The target is a peroxiredoxin from a Verrucomicrobiales bacterium.

Target sequence: MAEPEVKNRKPRLLILIDSDPRTSPRPAEALRVAGGIGVWEQVQVSVVLRHAASWAYSANAEGLKGGRMFRQFIGMVRESGGEVYVQASEETMQVIDAETLMQRNLKDSRLAELAAGADYLMRF

Starting nanobody, numbered sequentially along the chain: QVQLVESGGGLVQAEGSLRLSCLVSGDTFDYAVLGWYRQAPGKQREFVARILGDGNTKYADSVRGRFTISKDNSKKTLYLQMGSLQPEDTAVYYCRLVDYDDYWGQGTQVTVSS

Structure prediction before any mutation:
């Protein structure tokens, strides 16, 4: 059975987050939006927490603006079939666990592939 | 660290009921996404139900109306109430917690005899 002309795949949304969750509420707000969209299951959501934004994966989420809600929002995206990547800085590599880095730390080329495949792009 | 321990599985006759429990250690329970999955012999693991931190639930079509997911934040325990059980519900049932990472229990066997 083939349905080549009908777009059967979900639209792809890429959300880039650059702001620092230690000083700004925007990373938590962006992830809440991402999680809410993801649970609709009408859109394939990918999030990239770039540089300072990657503090959102730190062990001490309570020190961030958004607090413990980062865990919930990230979980909502991931449970819905999306993913939350990082582009860690040298600083955040020290506070993000090794498994997360191995699985979710993106090189620029991989980010470029995600961007090229995206139907929509949001920046925070 | 997060650990998940399922209990409550067993052998039950068709049309019977069973309640699964999943005790979660760690401090993320209240806010994490929690769910139940199952794997029948020779089949891929499949989604059964999940509950969000705000209480919102979702069920697989095959169990809607028969199964109820719930949780008790004070006991850090996730539940699956299974009613009107059929032989095709036979599987190992796993609880799952999702936040920064995926955490899975070791599973509990549910066997429904005709």
């Amino acid at each position: 059975m083939a349905e080549p002309e009908v777009k059967n795949r979900k639209p792809r949304l890429l959300i880039l987050i650059d702001s620092d969750p230690r000083t700004s509420p925007r990373p938590a707000e962006a992830l809440r939006v991402a999680g809410g969209i993801g649970v609709w299951e009408q859109v394939q959501v990918s999030v990239v927490l770039r540089h300072a934004a990657s503090w959102a994966y730190s062990a001490n989420a309570e020190g961030l603006k958004g607090g413990r809600m980062f865990r919930q929002f990230i979980g909502m995206v991931r449970e819905s079939g999306g993913e939350v990547y990082v582009q860690a800085s040298e600083e955040t590599m020290q506070v993000i666990d090794a498994e997360t880095l191995m699985q979710r730390n993106l090189k620029d080329s991989r980010l470029a592939e995600l961007a090229a495949g995206a139907d929509y792009l949001m920046r925070f | 660290q997060v650990q998940l321990v399922e209990s409550g599985g067993g052998l039950v006759q068709a049309e019977g009921s069973l309640r699964l429990s999943c005790l979660v250690s760690g401090d993320t329970f209240d806010y994490a996404v929690l769910g139940w999955y199952r794997q029948a012999p020779g089949k891929q693991r499949e989604f059964v139900a999940r509950i969000l931190g705000d209480g919102n639930t979702k069920y697989a079509d095959s169990v809607r109306g028969r199964f109820t997911i719930s949780k008790d934040n004070s006991k850090k325990t996730l539940y699956l109430q299974m009613g009107s059980l059929q032989p095709e519900d036979t599987a190992v049932y796993y609880c799952r917690l999702v936040d920064y990472d995926d955490y899975w229990g070791q599973g509990t066997q549910v066997t429904v005899s005709s």

All structures and binding outcomes here are computed predictions, with no affinity measurements behind them.

What happens when the nanobody takes K58->N, R96->H and Y100->L together? K58 forms a salt bridge with target E41, and R96 grazes target E79. Y100 packs against target Y57, F70, R71 and I74, with hydrogen bonds to target A56 and R104.

Prediction: The modelled interface deteriorates sharply, leaving no reliable pose. Losing a charge pair and an aromatic ring could both matter, but their effects cannot be separated.

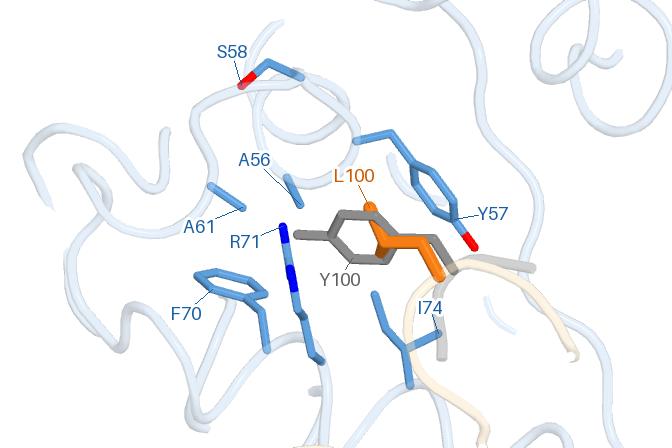
Y100->L near target Y57, F70, R71 and I74, with the old side chain gray, the new one orange and target residues blue. Throughout, dashed lines are the polar contacts of just the one model drawn; only those that persist from model to model count as bonds in the text.

How does the starting design respond to L52->N with D99->W? L52, in CDR2, rests on target M76, while D99, in CDR3, makes a salt bridge with target R71.

Prediction: This candidate is expected to be a far weaker binder, and its placement is uncertain. A polar amide may suit methionine poorly, and tryptophan cannot balance arginine's charge.

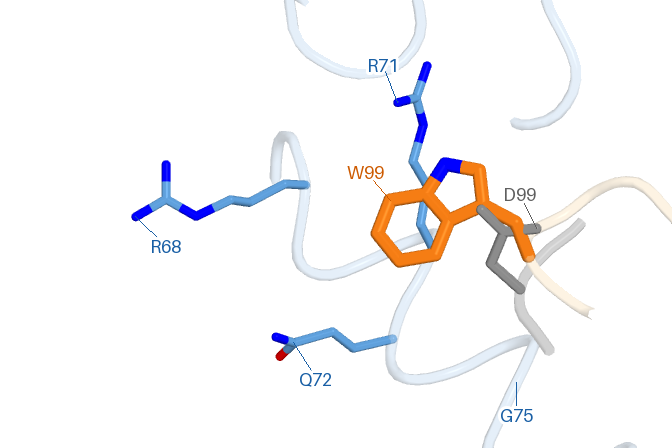
D99->W near target R68, R71, Q72 and G75.

What about D99->F alone, putting a ring where the acid meets target R71?

Prediction: The edit is expected to reduce affinity greatly, and no dependable pose emerges. Aromatic rings can stack on arginine, but both failed substitutions suggest that this position needs the small, negatively charged side chain.

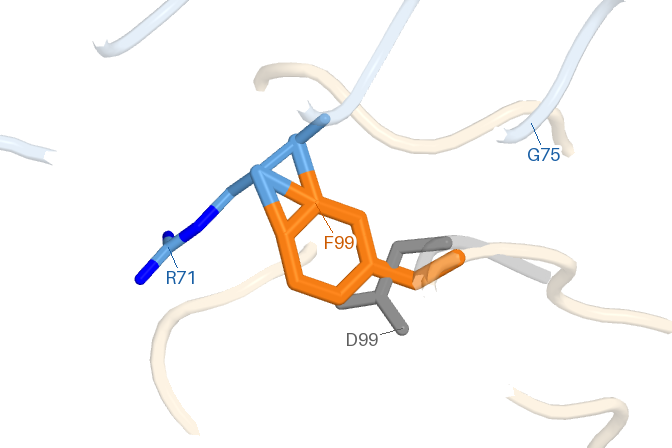
D99->F beside target R71 and G75.

What does R50->Q do? This CDR2 arginine packs against target E79 and forms a salt bridge with it.

Prediction: The modelled interface deteriorates severely, with no convincing placement. Glutamine is shorter and neutral, so arginine's reach or charge probably matters here.

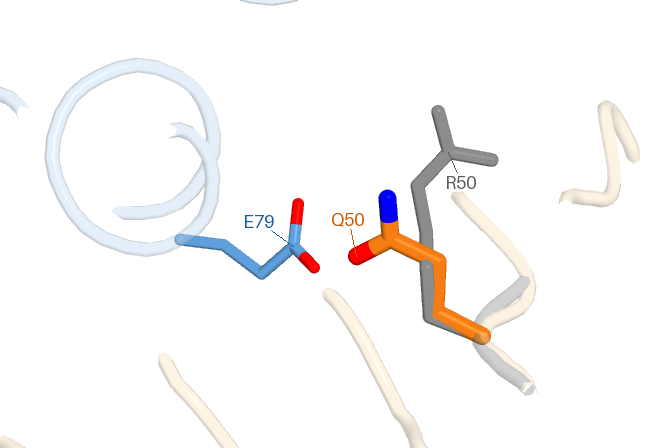
R50->Q near target E79, overlaid on the earlier design's pose.

How does Y31->T fare in CDR1, where the tyrosine lies against target R68 and M69?

Prediction: Expected affinity is about unchanged, so the starting design remains the current lead. T31 only brushes target Q72, suggesting that the ring's packing is dispensable in this setting.

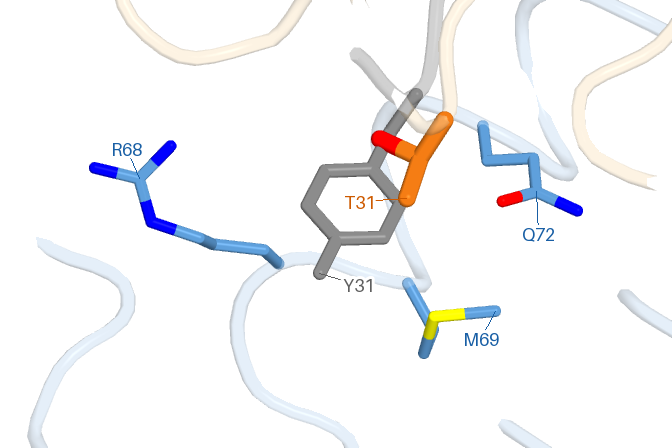
Y31->T near target R68, M69 and Q72.

And Y31->H, which gives the residue touching target R68 and M69 a smaller, more polar ring?

Prediction: The modelled interface improves, and this candidate becomes the current lead. H31 packs on target R71 and makes a backbone-to-backbone hydrogen bond with target Q72, while binder V98 gains contact with target R78. The compact ring may help the loop settle against the helix.

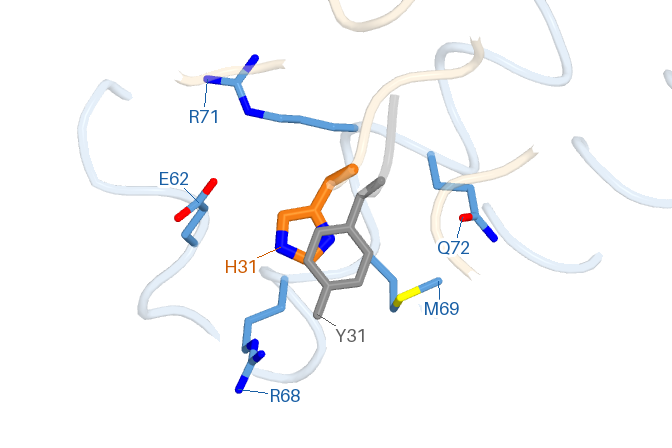
Y31->H among target E62, R68, M69, R71 and Q72.

What follows from D102->W? In the current lead, this CDR3 aspartate makes only slight contact with target R78.

Prediction: A much weaker binder is expected, without a reliable pose. D102 formed a salt bridge with target R78 in the starting design, so its charge may matter even when contact is light. Tryptophan's bulk could also interfere.

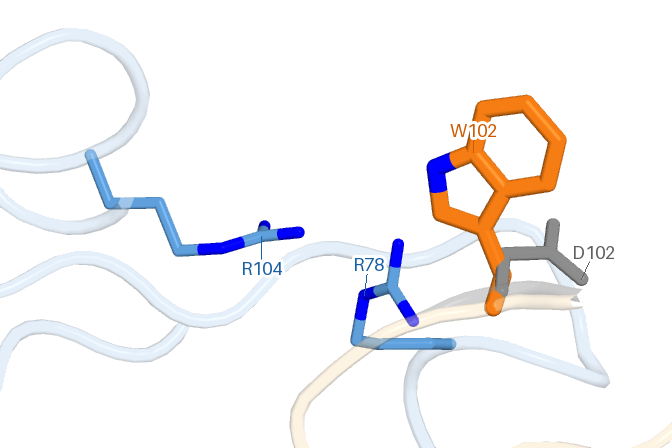
D102->W near target R78 and R104, overlaid on the earlier design's pose.

How does CDR2 respond to L52->F with D54->N? L52 touches target Q72 and M76, and the backbone of D54 hydrogen-bonds to that same glutamine.

Prediction: The pair is expected to reduce affinity sharply, and the pose becomes uncertain. Asparagine could keep a backbone bond, so crowding by phenylalanine or the lost charge seems a likelier cause.

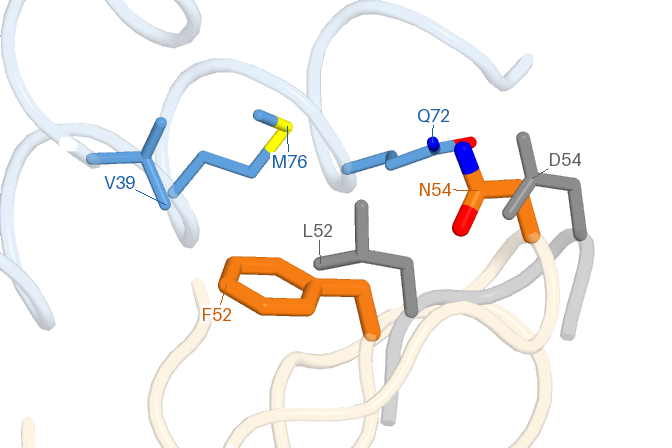
L52->F and D54->N near target V39, Q72 and M76.

What is the effect of H31->W? The histidine packs on target R71 and shares a backbone hydrogen bond with target Q72.

Prediction: The modelled interface deteriorates, and H31 stays. W31 keeps both interactions and also reaches target R68, so the contacts do not explain the decline.

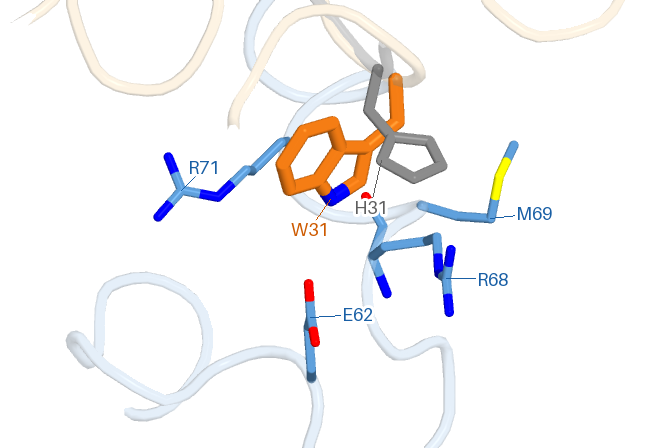
H31->W among target E62, R68, M69 and R71.

Where do R50->L, R96->A and D101->Q take the design? R50 now grazes target V39 and E79, R96 packs on target E79 and hydrogen-bonds to its backbone, and D101's backbone bonds to target R78.

Prediction: This candidate is expected to be a far weaker binder, with no trustworthy placement. Removing two positive charges near the target's glutamate is a plausible cause, though no edit is isolated.

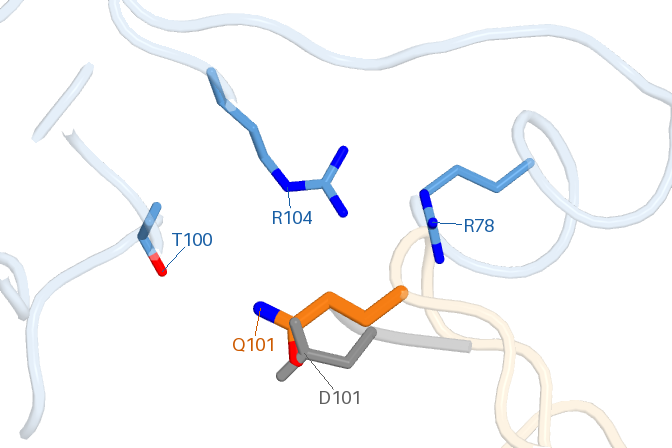
D101->Q near target R78, T100 and R104, overlaid on the earlier design's pose.

What comes of combining H31->Y, V98->L and Y100->F? H31 contacts target R71 and Q72, and V98 covers target G75, R78 and E79. Y100 packs on target A56, Y57, R71 and I74, hydrogen-bonding to target A56 and R104.

Prediction: Modelled affinity holds roughly steady, and the edits are not kept. Y31 moves to target R68 while retaining the backbone bond, and L98 keeps valine's partners. F100 loses target A56 but gains a backbone bond to target R78, and binder Y37 loses its bond to target E79. Small gains and losses may cancel.

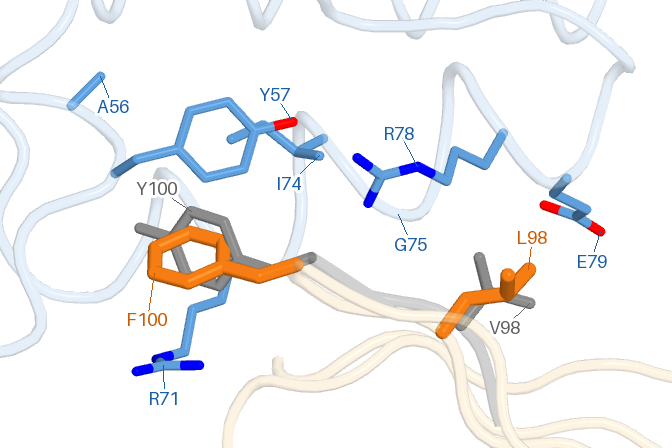
Y100->F and V98->L near target A56, Y57, R71, I74, G75, R78 and E79.

What if Y100->F comes with L52->F? The tyrosine sits among target A56, Y57, R71 and I74, and the leucine against target Q72 and M76.

Prediction: The modelled interface deteriorates greatly. F100 keeps most of its packing, but F52 touches only target M76. Although binder R96 gains a salt bridge to target E79, H31 loses its bond to target Q72 and K58 its bridge to target E41. Since F100 appeared tolerated in the previous candidate, suspicion falls on the bulkier F52.

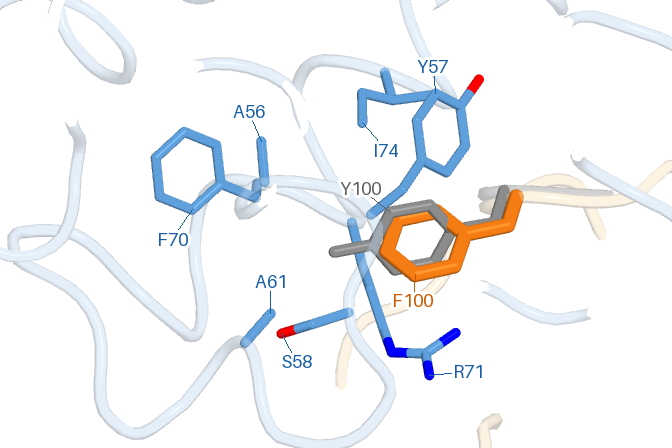
Y100->F near target A56, Y57, F70, R71 and I74.

How does CDR1 fare with T28->S, H31->Y and A32->S? T28 packs on and hydrogen-bonds to target R71, H31 contacts target R71 and Q72, and A32 has no consistent partner.

Prediction: A stronger binder is expected, and all three edits enter the current lead. S28 still packs on target R71, without the hydrogen bond, and S32 brushes it. Y31 lies on target M69 and keeps the backbone bond to target Q72. The serines may help seat the loop, but the contacts offer no clear explanation.

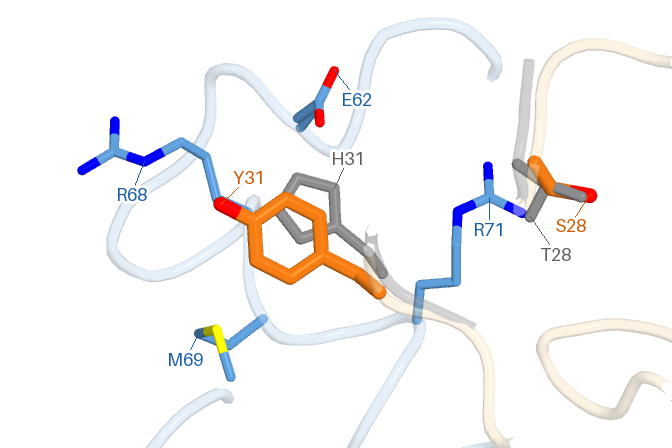
H31->Y and T28->S near target E62, R68, M69 and R71.

What happens with R50->F and K58->Y? R50 rests on target E79, and K58 pairs with target E41.

Prediction: These edits are expected to reduce affinity drastically, leaving the pose unresolved. Neutral rings are probably poor substitutes for positive charges facing two glutamates.

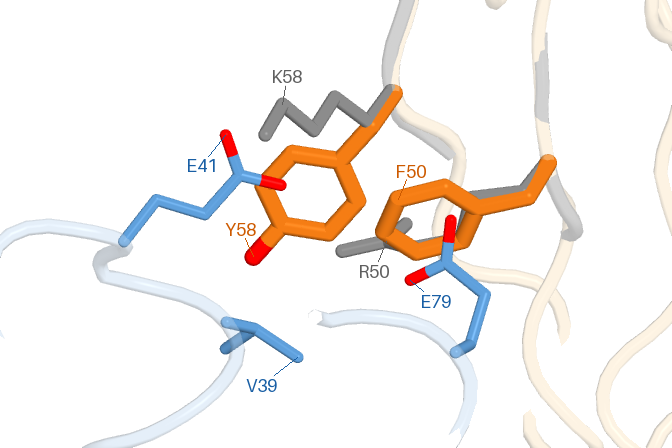
R50->F and K58->Y near target V39, E41 and E79, overlaid on the earlier design's pose.

How do S28->N and Y100->L compare with the current lead? S28 touches target R71, while Y100 packs on target Y57, R71 and I74 and bonds to target A56 and R104.

Prediction: The candidate is expected to be a weaker binder. Both new residues keep their packing partners, and binder R50 gains a salt bridge to target E79. However, L100 lacks the bond to target A56, and Y31 loses its bond to target Q72. Leucine may fill the site less well than a ring, though N28 could also be responsible.

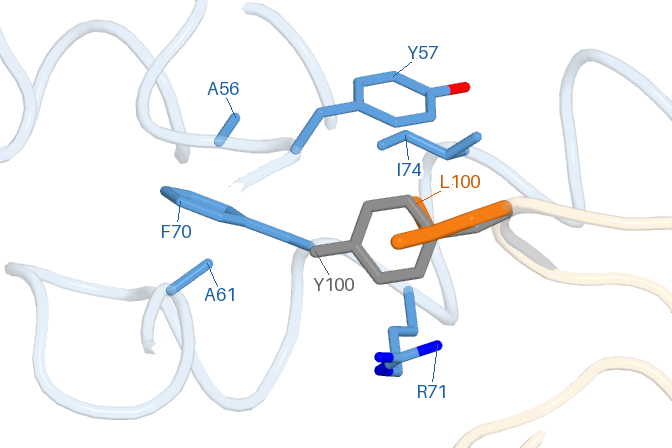
Y100->L near target A56, Y57, F70, R71 and I74.

What does one extra carbon do in V98->I? The valine lies over target G75, R78 and E79.

Prediction: Expected affinity barely moves, and V98 stays. I98 keeps target G75 and E79 but loses target R78. This spot seems to accept slightly larger aliphatic side chains without rewarding them.

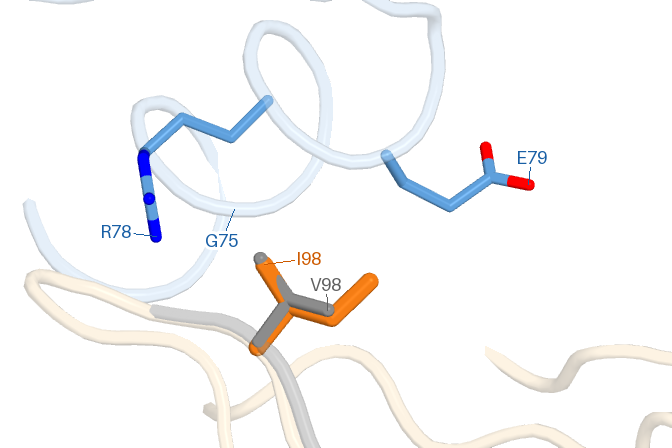
V98->I beside target G75, R78 and E79.

What results from Y100->F with D101->F? Y100 packs on target Y57, R71 and I74 and bonds to target A56 and R104, while D101's backbone bonds to target R78.

Prediction: The pair is expected to enhance affinity, and both edits are kept. F100 retains everything except the bond to target A56. F101 trades its backbone bond for packing on target D97 and E99. Binder Y31 also gains target R68, while S28 leaves target R71. Shedding a negative charge beside two acids and covering more surface may help, although D101->F is never tested alone.

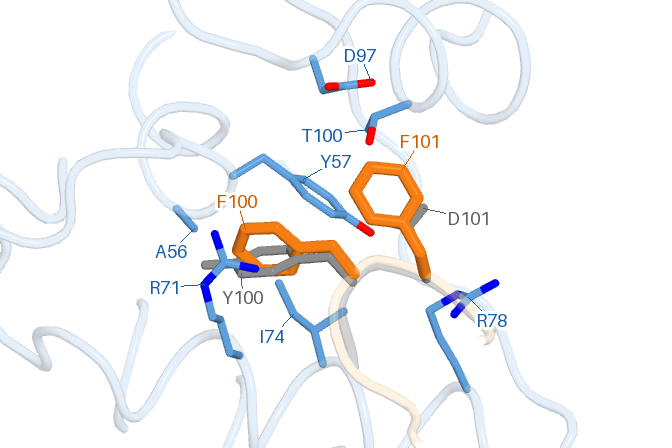
Y100->F and D101->F near target A56, Y57, R71, I74, R78, D97 and T100.

This candidate is the best overall, carrying T28->S, A32->S, Y100->F and D101->F. It has a confidently modelled interface and is expected to be a much stronger binder than the starting design.

Final sequence: QVQLVESGGGLVQAEGSLRLSCLVSGDSFDYSVLGWYRQAPGKQREFVARILGDGNTKYADSVRGRFTISKDNSKKTLYLQMGSLQPEDTAVYYCRLVDFFDYWGQGTQVTVSS

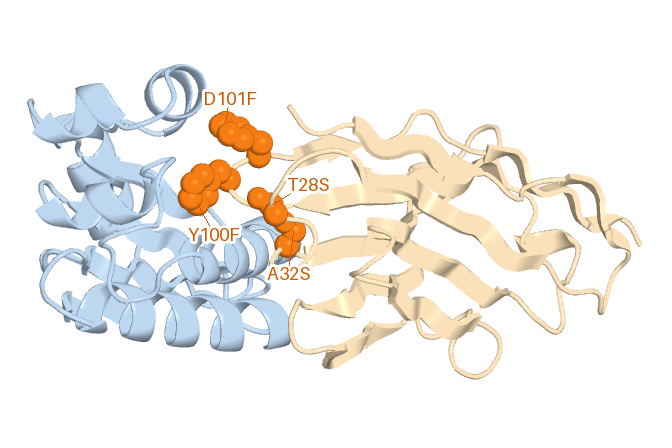
The final complex, with the target pale blue, the binder pale orange and side chains that differ from the start as orange spheres.

The predictions favor a binder that matches the charges along the target helix running through R71, G75, R78 and E79. Keep acids at binder positions 99 and 102, facing target R71 and R78, and arginine at 50, near target E79. Combined edits also suggest keeping binder R96, and K58 opposite target E41.

For packing, they favor an aromatic ring at binder position 100 against target Y57, R71 and I74, accompanied by F101 against target D97 and E99. Modest aliphatic residues suit binder positions 33, 52 and 98, over target G75 and M76. In CDR1, histidine or tyrosine at 31 can keep the backbone bond to target Q72, with tyrosine faring best alongside S28 and S32. Avoid tryptophan at 31, resizing L52 to a ring or making it polar, and trading the charges at 50, 99 or 102 for neutral side chains.